Fitting a nanobody to a STAS domain protein

The target is a putative NTP binding protein from Methylophaga that contains a STAS domain. The sequence used here may represent just one domain of it.

Target sequence: MTVSLDDATQRLIVSDVLTFETVAQNLAQSEPLIAELTTINVDLENVEHSDSAGLALLIQWLRMAKQQDKAIYFSNLPTQMQAMAKASGLETLLPQESL

The binder is a nanobody of 121 residues, numbered sequentially along the chain rather than by an antibody scheme.

Starting nanobody: QVQLVESGGGSVQAGGSLRLSCAASGVTSSFFGVGWFRQAPGKQREFVAAIFVDVGLTYYADSVKGRFTITRDNAKNTMYLQMDSLKPEDTAVYYCNAQSVRSSSSVDSYWGQGTQVTVSS

The predicted pose of the binder on its target:
Amino acid sequence: MTVSLDDATQRLIVSDVLTFETVAQNLAQSEPLIAELTTINVDLENVEHSDSAGLALLIQWLRMAKQQDKAIYFSNLPTQMQAMAKASGLETLLPQESL
Amino acid sequence: QVQLVESGGGSVQAGGSLRLSCAASGVTSSFFGVGWFRQAPGKQREFVAAIFVDVGLTYYADSVKGRFTITRDNAKNTMYLQMDSLKPEDTAVYYCNAQSVRSSSSVDSYWGQGTQVTVSS
């Protein structure tokens, strides 16, 4: 499980599987990357499987961005994650990139 | 400083129910997530269930979906695992786990000492 910064696009690339066991590692890996950004763009295209642990991670990144007074956007949210956000009443909390 | 204490374990016949509790003390910040793991003799510890506190999302291992329910009492800093339709395969020591996010965006992880659940056929 990794999170990395794509230098060409300045997007945070999230890959592999998001689970309860990996959330702390993802938060630790992302902290120094987020510190370098003024606008945080999270790309979920390479996420192979996501569930409510993945959604909770996105909410935590929202909190980090708010704490640092930074804008954050999510792109390529997996369909499962969008459905979970809607079912949980959280869909309006996730700013999404329109294109 | 943060201490987690499990209770509610015991012996029950297959098909029965138990309710585990995990009480937290020494808490100086809210938890991000709280959950349960279990370890059977000779096996690796495995994830059972979790709740992400602020958003209220729950997460279950496939082996327990539909049989186990995790809940939390925010006022008491206590989480619960209701275990219904218990099977002998659920026999294990159950550990509670909590993750705390500090204002610096650091994540700390805390573990309880465990409580035994034994399900006989």

The site is mostly helical. One stretch of the target runs from Val23 to Pro32, another from Ser52 to Arg63, and Leu90 lies nearby. Loops contribute Phe20, Glu21 and Asp51. All the structures and binding effects below come from computation, and none has been measured. Each candidate is built from the working design, meaning the best one so far, and compared with it.

The first candidate carries L57K in CDR2, and the predicted verdict is strongly destabilizing for binding. The nanobody's Leu57 rests against the target's Ser52, Leu55 and Leu90, whereas with lysine the model finds no reliable binding arrangement. A charge is probably costly beside those leucines, where it would give up water without gaining an obvious partner. Leu57 stays.

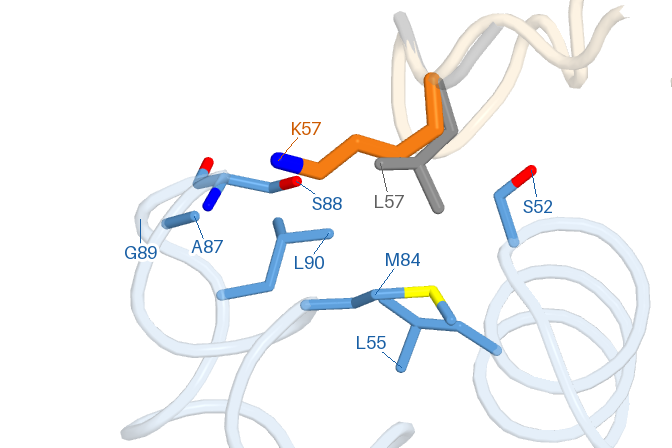
L57K overlaid on the earlier pose near target Ser52, Leu55 and Leu90, with the old side chain gray, the new one orange and target residues blue. These views use one predicted model apiece and draw its polar contacts as dashes; a bond that most other predictions lack is treated as absent in the text.

According to the structural model, V101A in CDR3 decreases binding to the target. The nanobody's Val101 leans on the target's Gln60, and the alanine version cannot be placed with confidence. Alanine lacks both of valine's methyl branches, so it may be too short to supply that packing. The valine is retained.

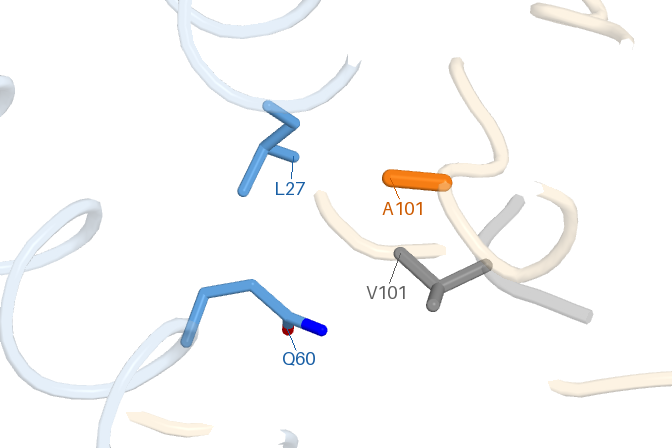
V101A overlaid on the earlier pose, with target Leu27 and Gln60.

F52L, D54E, Y59F and N97D, when placed together in the working design, shift predicted binding sharply for the worse. On the nanobody, Phe52 covers the target's Phe20, Ala53 and Ala56, and Asp54 forms a salt bridge with target Arg63. Tyr59 hydrogen bonds to target Asp51, while Asn97 only grazes target Phe20.

The candidate has no dependable pose. It removes an aromatic ring, deletes a hydrogen-bonding hydroxyl and puts a charge near a hydrophobic residue. Any of these could hurt, but the substitutions cannot be judged separately, and all are dropped.

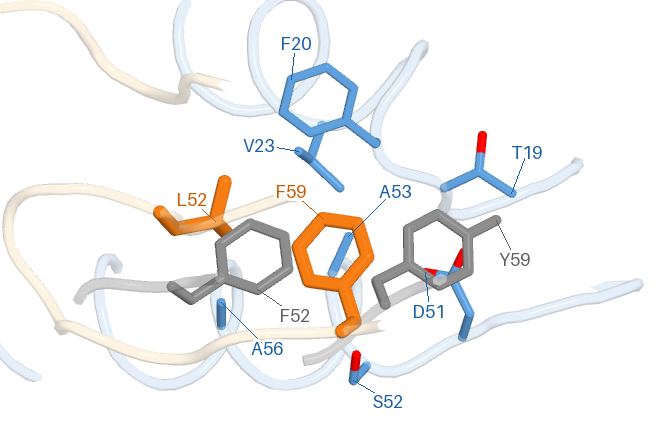
Y59F and F52L, with target residues including Phe20, Asp51, Ala53 and Ala56.

Once F32H is made in CDR1, the modelled interaction with the target is badly undermined. The nanobody's Phe32 spans both helical stretches, touching the target's Val23, Ala56 and Gln60. With histidine, the position of the binder becomes uncertain. Histidine keeps a flat ring, but a smaller and more polar one, which likely suits this largely nonpolar surface less well. Phe32 remains.

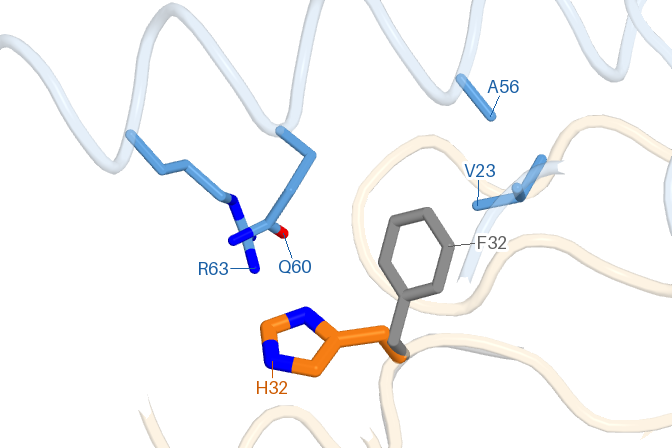
F32H overlaid on the earlier pose, with target Val23, Ala56, Gln60 and Arg63.

Predicted affinity after Y59N in CDR2 is improved. The nanobody's Tyr59 lies against the target's Thr19, Phe20, Asp51 and Ala53 and hydrogen bonds to Asp51. Asn59 keeps both the bond and the packing with Asp51 but gives up the rest.

The lost contacts do not explain a gain. One possibility is that a short amide satisfies the aspartate without having to accommodate a large ring, letting the neighboring residues settle better. Y59N joins the working design.

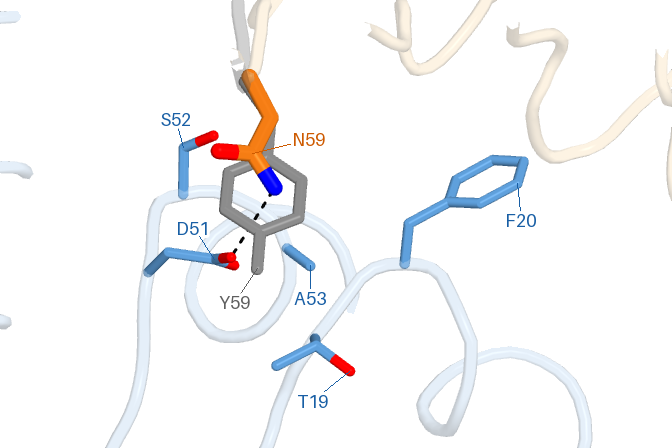
Y59N, with target Thr19, Phe20, Asp51, Ser52 and Ala53.

The next substitution is V34F in CDR1, and the computed verdict is neutral for binding. The nanobody's Val34 makes only marginal contact with the target's Phe20, and the same is true of phenylalanine. The extra bulk apparently adds no useful interface, so Val34 is kept.

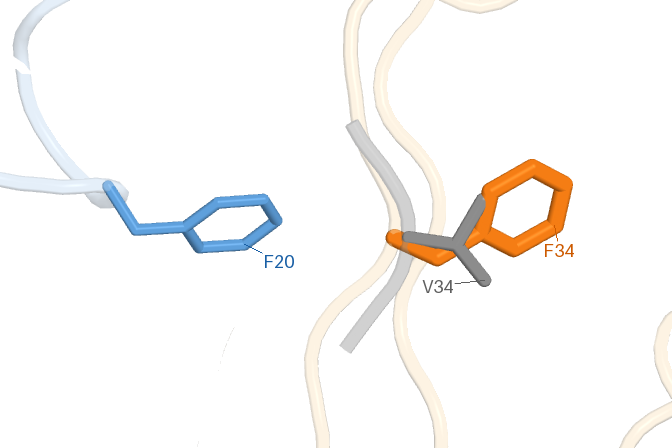
V34F, with target Phe20.

In the model, L57W weakens binding to the target. In the current working design, the nanobody's Leu57 touches the target's Leu55, Ala56 and Leu90. Tryptophan keeps all of these and reaches Ile59 as well, so the contacts alone do not account for the decline. The broad, rigid indole may fit awkwardly even while touching more of the target. It is not adopted.

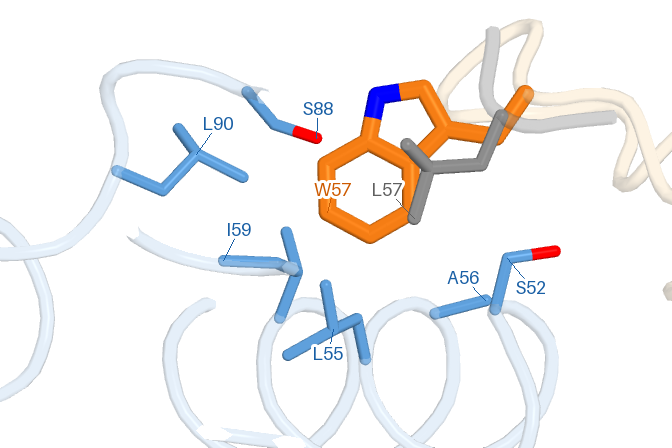
L57W, with target residues including Leu55, Ala56, Ile59 and Leu90.

Putting L57I into the working design shifts predicted binding very favorably. Like leucine, the nanobody's Ile57 sits against the target's Leu55 and Ala56, but it trades contact with Leu90 for contact with Ser52. Nearby, the nanobody's Asn59 stops packing against target Asp51.

Leucine and isoleucine have the same size and similar hydrophobicity, which points to shape as the cause. Isoleucine branches closer to the backbone and may fit the start of this helix more snugly, although the contact changes are modest for such a large effect. L57I is carried forward alongside Y59N.

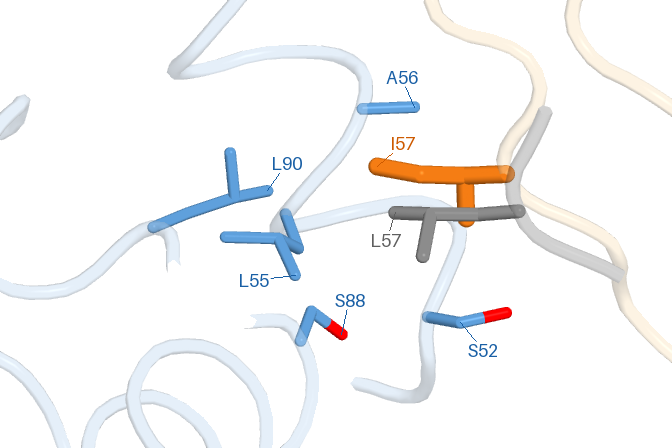
L57I, with target residues including Ser52, Leu55, Ala56 and Leu90.

With N97F, V101W, S105A and V107Y made together in CDR3, the predicted interaction is severely weakened. In the working design, the nanobody's Val101 now nestles against the target's Ala24, Leu27 and Ala28, and Val107 against Ala24 and Gln25. The nanobody's Ser105 hydrogen bonds to the backbone of target Ala28, and Asn97 is still on the fringe of target Phe20.

No credible complex emerges for the candidate. Large aromatics may crowd a loop that already lies close to the helix, and alanine cannot make serine's side-chain hydrogen bond. Which matters most is unresolved, and the set is discarded.

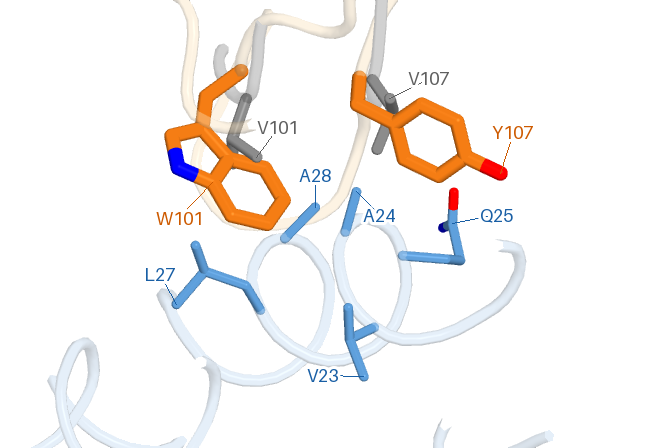
V101W and V107Y overlaid on the earlier pose, with target Val23, Ala24, Gln25, Leu27 and Ala28.

Expected affinity after A50W in CDR2 is greatly reduced. The nanobody's Ala50 touches the target's Phe20, which is also surrounded by the nanobody's Phe37, Phe47 and Phe52. The tryptophan version yields no trustworthy pose. A likely reading is that alanine's small size leaves room for the target's ring, and tryptophan takes up that room. Ala50 stays.

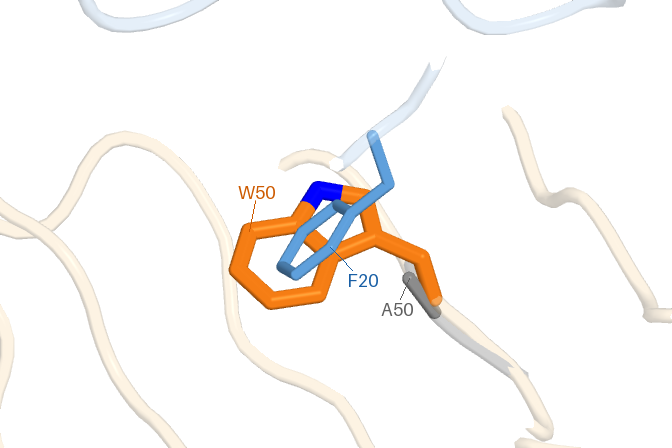
A50W overlaid on the earlier pose, with target Phe20.

For V34I, the prediction is essentially neutral for binding. The nanobody's Ile34 just brushes the target's Phe20, as valine does. Together with the phenylalanine result, this suggests that the position tolerates larger hydrophobic side chains but is too peripheral to profit from them. The working design keeps valine.

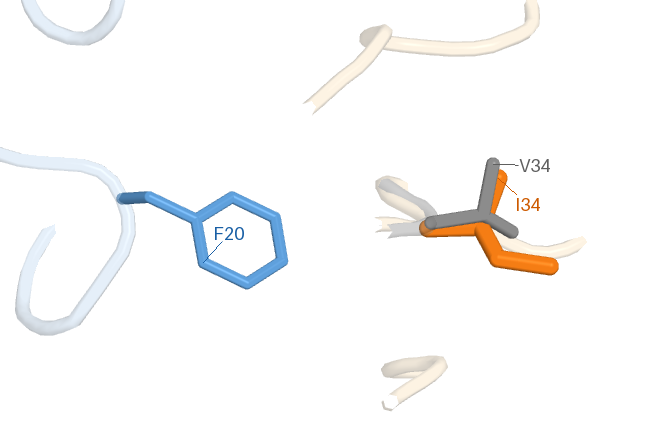
V34I, with target Phe20.

The structural model indicates that F32D, F52M, D54L and I57V together decrease binding heavily. Beforehand, the nanobody's Phe32 contacts the target's Val23, Ala24, Leu27 and Gln60, and its Phe52 contacts Phe20, Val23, Ala53 and Ala56. Its Ile57 lies on target Ser52, Leu55 and Ala56, while its Asp54 now only skims target Gln60 and Arg63.

Afterward, the model cannot settle on a binding mode. Losing both rings and bringing a charge to a nonpolar patch is a plausible cause, but no single substitution can be blamed. None is kept.

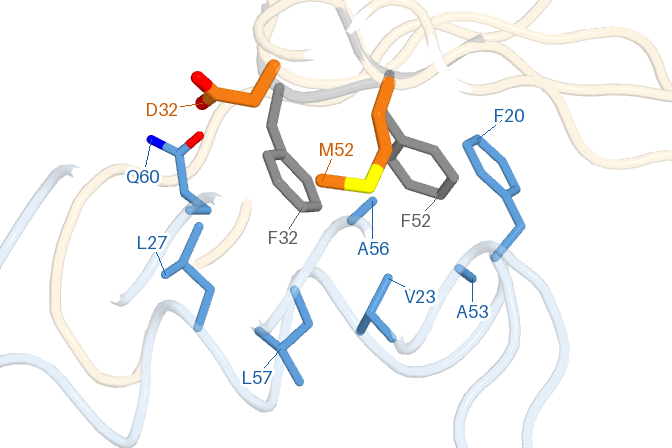
F52M and F32D overlaid on the earlier pose, with target residues including Phe20, Val23, Leu27, Ala56 and Gln60.

S104G, introduced into the working design's CDR3, leaves predicted binding about where it was. Serine and glycine alike make only glancing contact with the target's Glu31. The hydroxyl seems to contribute little at this edge of the interface, and the added flexibility brings no evident benefit. Ser104 is retained.

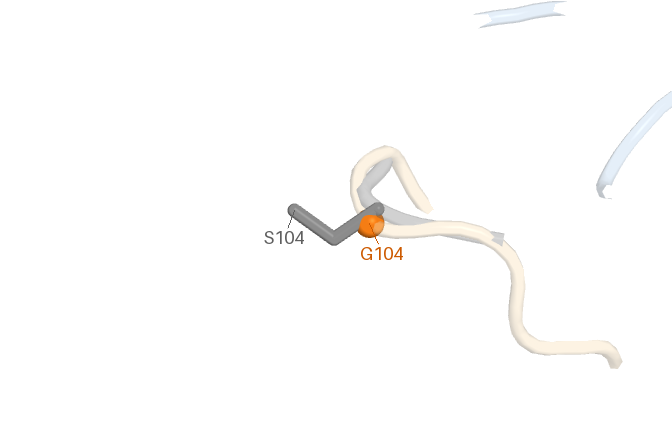
S104G, with no target residue close enough to be drawn.

Once F32M is made, the computed interaction with the target deteriorates sharply. The nanobody's Phe32 packs against the target's Val23, Ala24, Leu27 and Gln60, and methionine leaves the complex without a well-defined pose. Methionine is hydrophobic but flexible, while histidine is flat but polar. Since both fare poorly, the position seems to need the combination of rigidity and nonpolar area that phenylalanine offers. Phe32 stays in place.

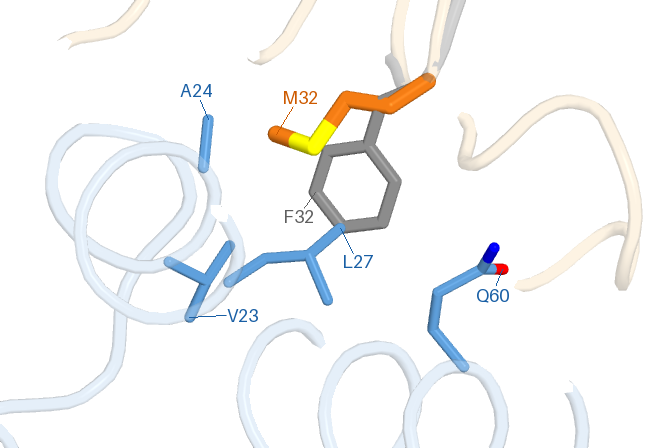
F32M overlaid on the earlier pose, with target Val23, Ala24, Leu27 and Gln60.

Predicted affinity after D54E, S100E, S103G and S109N is improved. Where the nanobody's Asp54 hardly reaches the target's Gln60 and Arg63, Glu54 hydrogen bonds to the first and forms a salt bridge with the second. Nanobody positions 100 and 109 have no consistent target contact before or after, and position 103 remains at the margin of target Glu31. The nanobody's unchanged Gln99 also gains a hydrogen bond to the backbone of target Phe20.

Glutamate's extra methylene offers a natural explanation, since it extends the charge toward its partners. Still, D54E is never tested alone, it also appears in an earlier set that fares badly, and the CDR3 substitutions could help by reshaping their loop. All four enter the working design.

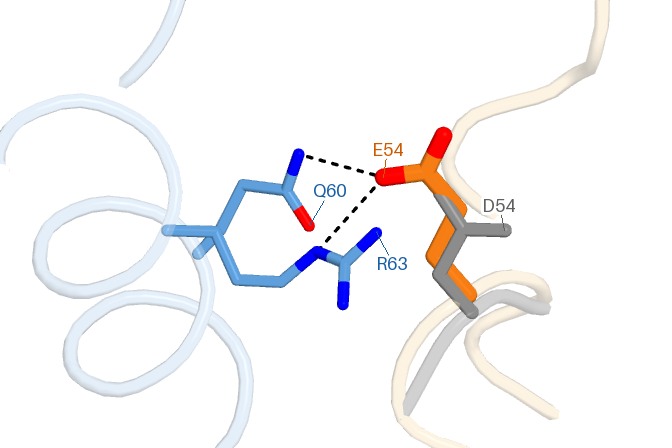
D54E, with target Gln60 and Arg63.

Another candidate combines A50Y, I57F, T58H and Q99V, and the predicted verdict is strongly destabilizing for binding. In the working design, the nanobody's Ala50 adjoins target Phe20, its Ile57 meets target Ser52, Leu55 and Ala56, and its Thr58 makes a backbone hydrogen bond to target Ser52. Its Gln99 lies against target Phe20 and Ala24 and bonds to the Phe20 backbone.

The candidate gives no convincing docked structure. Aromatics at 50 and 57 echo the earlier tryptophan results, and valine has no polar side chain to replace glutamine's, but the individual effects cannot be separated. The set is left out.

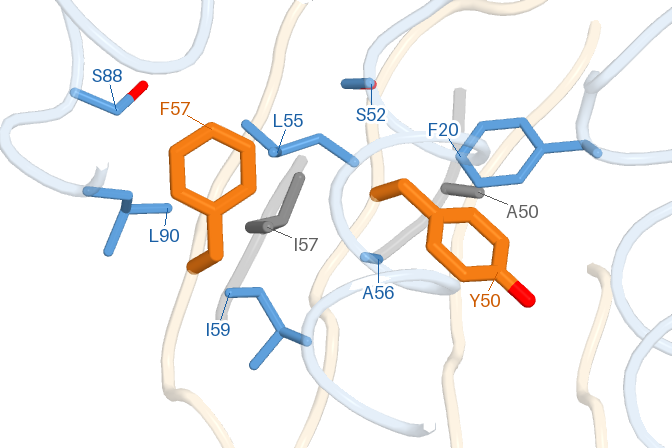
I57F and A50Y overlaid on the earlier pose, with target residues including Phe20, Ser52, Leu55 and Ala56.

The best design overall carries D54E, L57I, Y59N, S100E, S103G and S109N. It is predicted to bind far better than the starting nanobody, and its interface is modelled with confidence.

Final nanobody: QVQLVESGGGSVQAGGSLRLSCAASGVTSSFFGVGWFRQAPGKQREFVAAIFVEVGITNYADSVKGRFTITRDNAKNTMYLQMDSLKPEDTAVYYCNAQEVRGSSSVDNYWGQGTQVTVSS

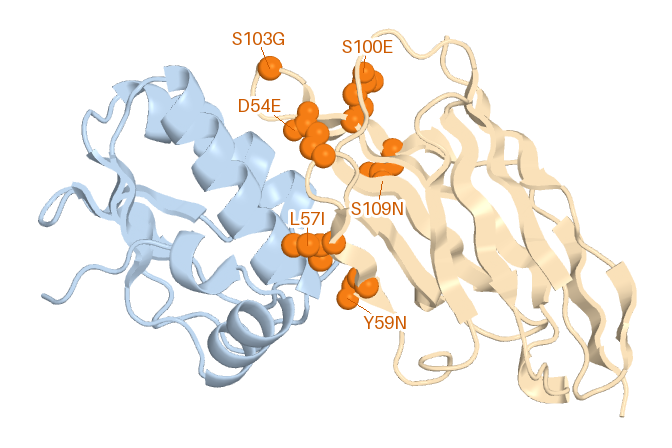
The whole final complex, with the target pale blue, the binder pale orange and the side chains that differ from the start shown as orange spheres.

The predictions favor a binder that encloses the target's Phe20 with aromatic residues, here Phe37, Phe47 and Phe52, while a small Ala50 leaves it room. They also favor phenylalanine at binder position 32, bridging the helices, and compact branched side chains against the helical surfaces. Ile57 serves the target's Ser52, Leu55 and Ala56, and Val101 and Val107 flank its Ala24.

Around that core, the favored polar residues have specific partners. The binder's Asn59 bonds to target Asp51 and Ser52, and its Gln99 to the Phe20 backbone. With less certain credit, its Glu54 reaches target Gln60 and Arg63. The predictions argue against lysine or tryptophan at binder position 57, bulk at 50, histidine or methionine at 32 and trimming Val101 to alanine, while the substitutions tried at 34 and 104 make little difference.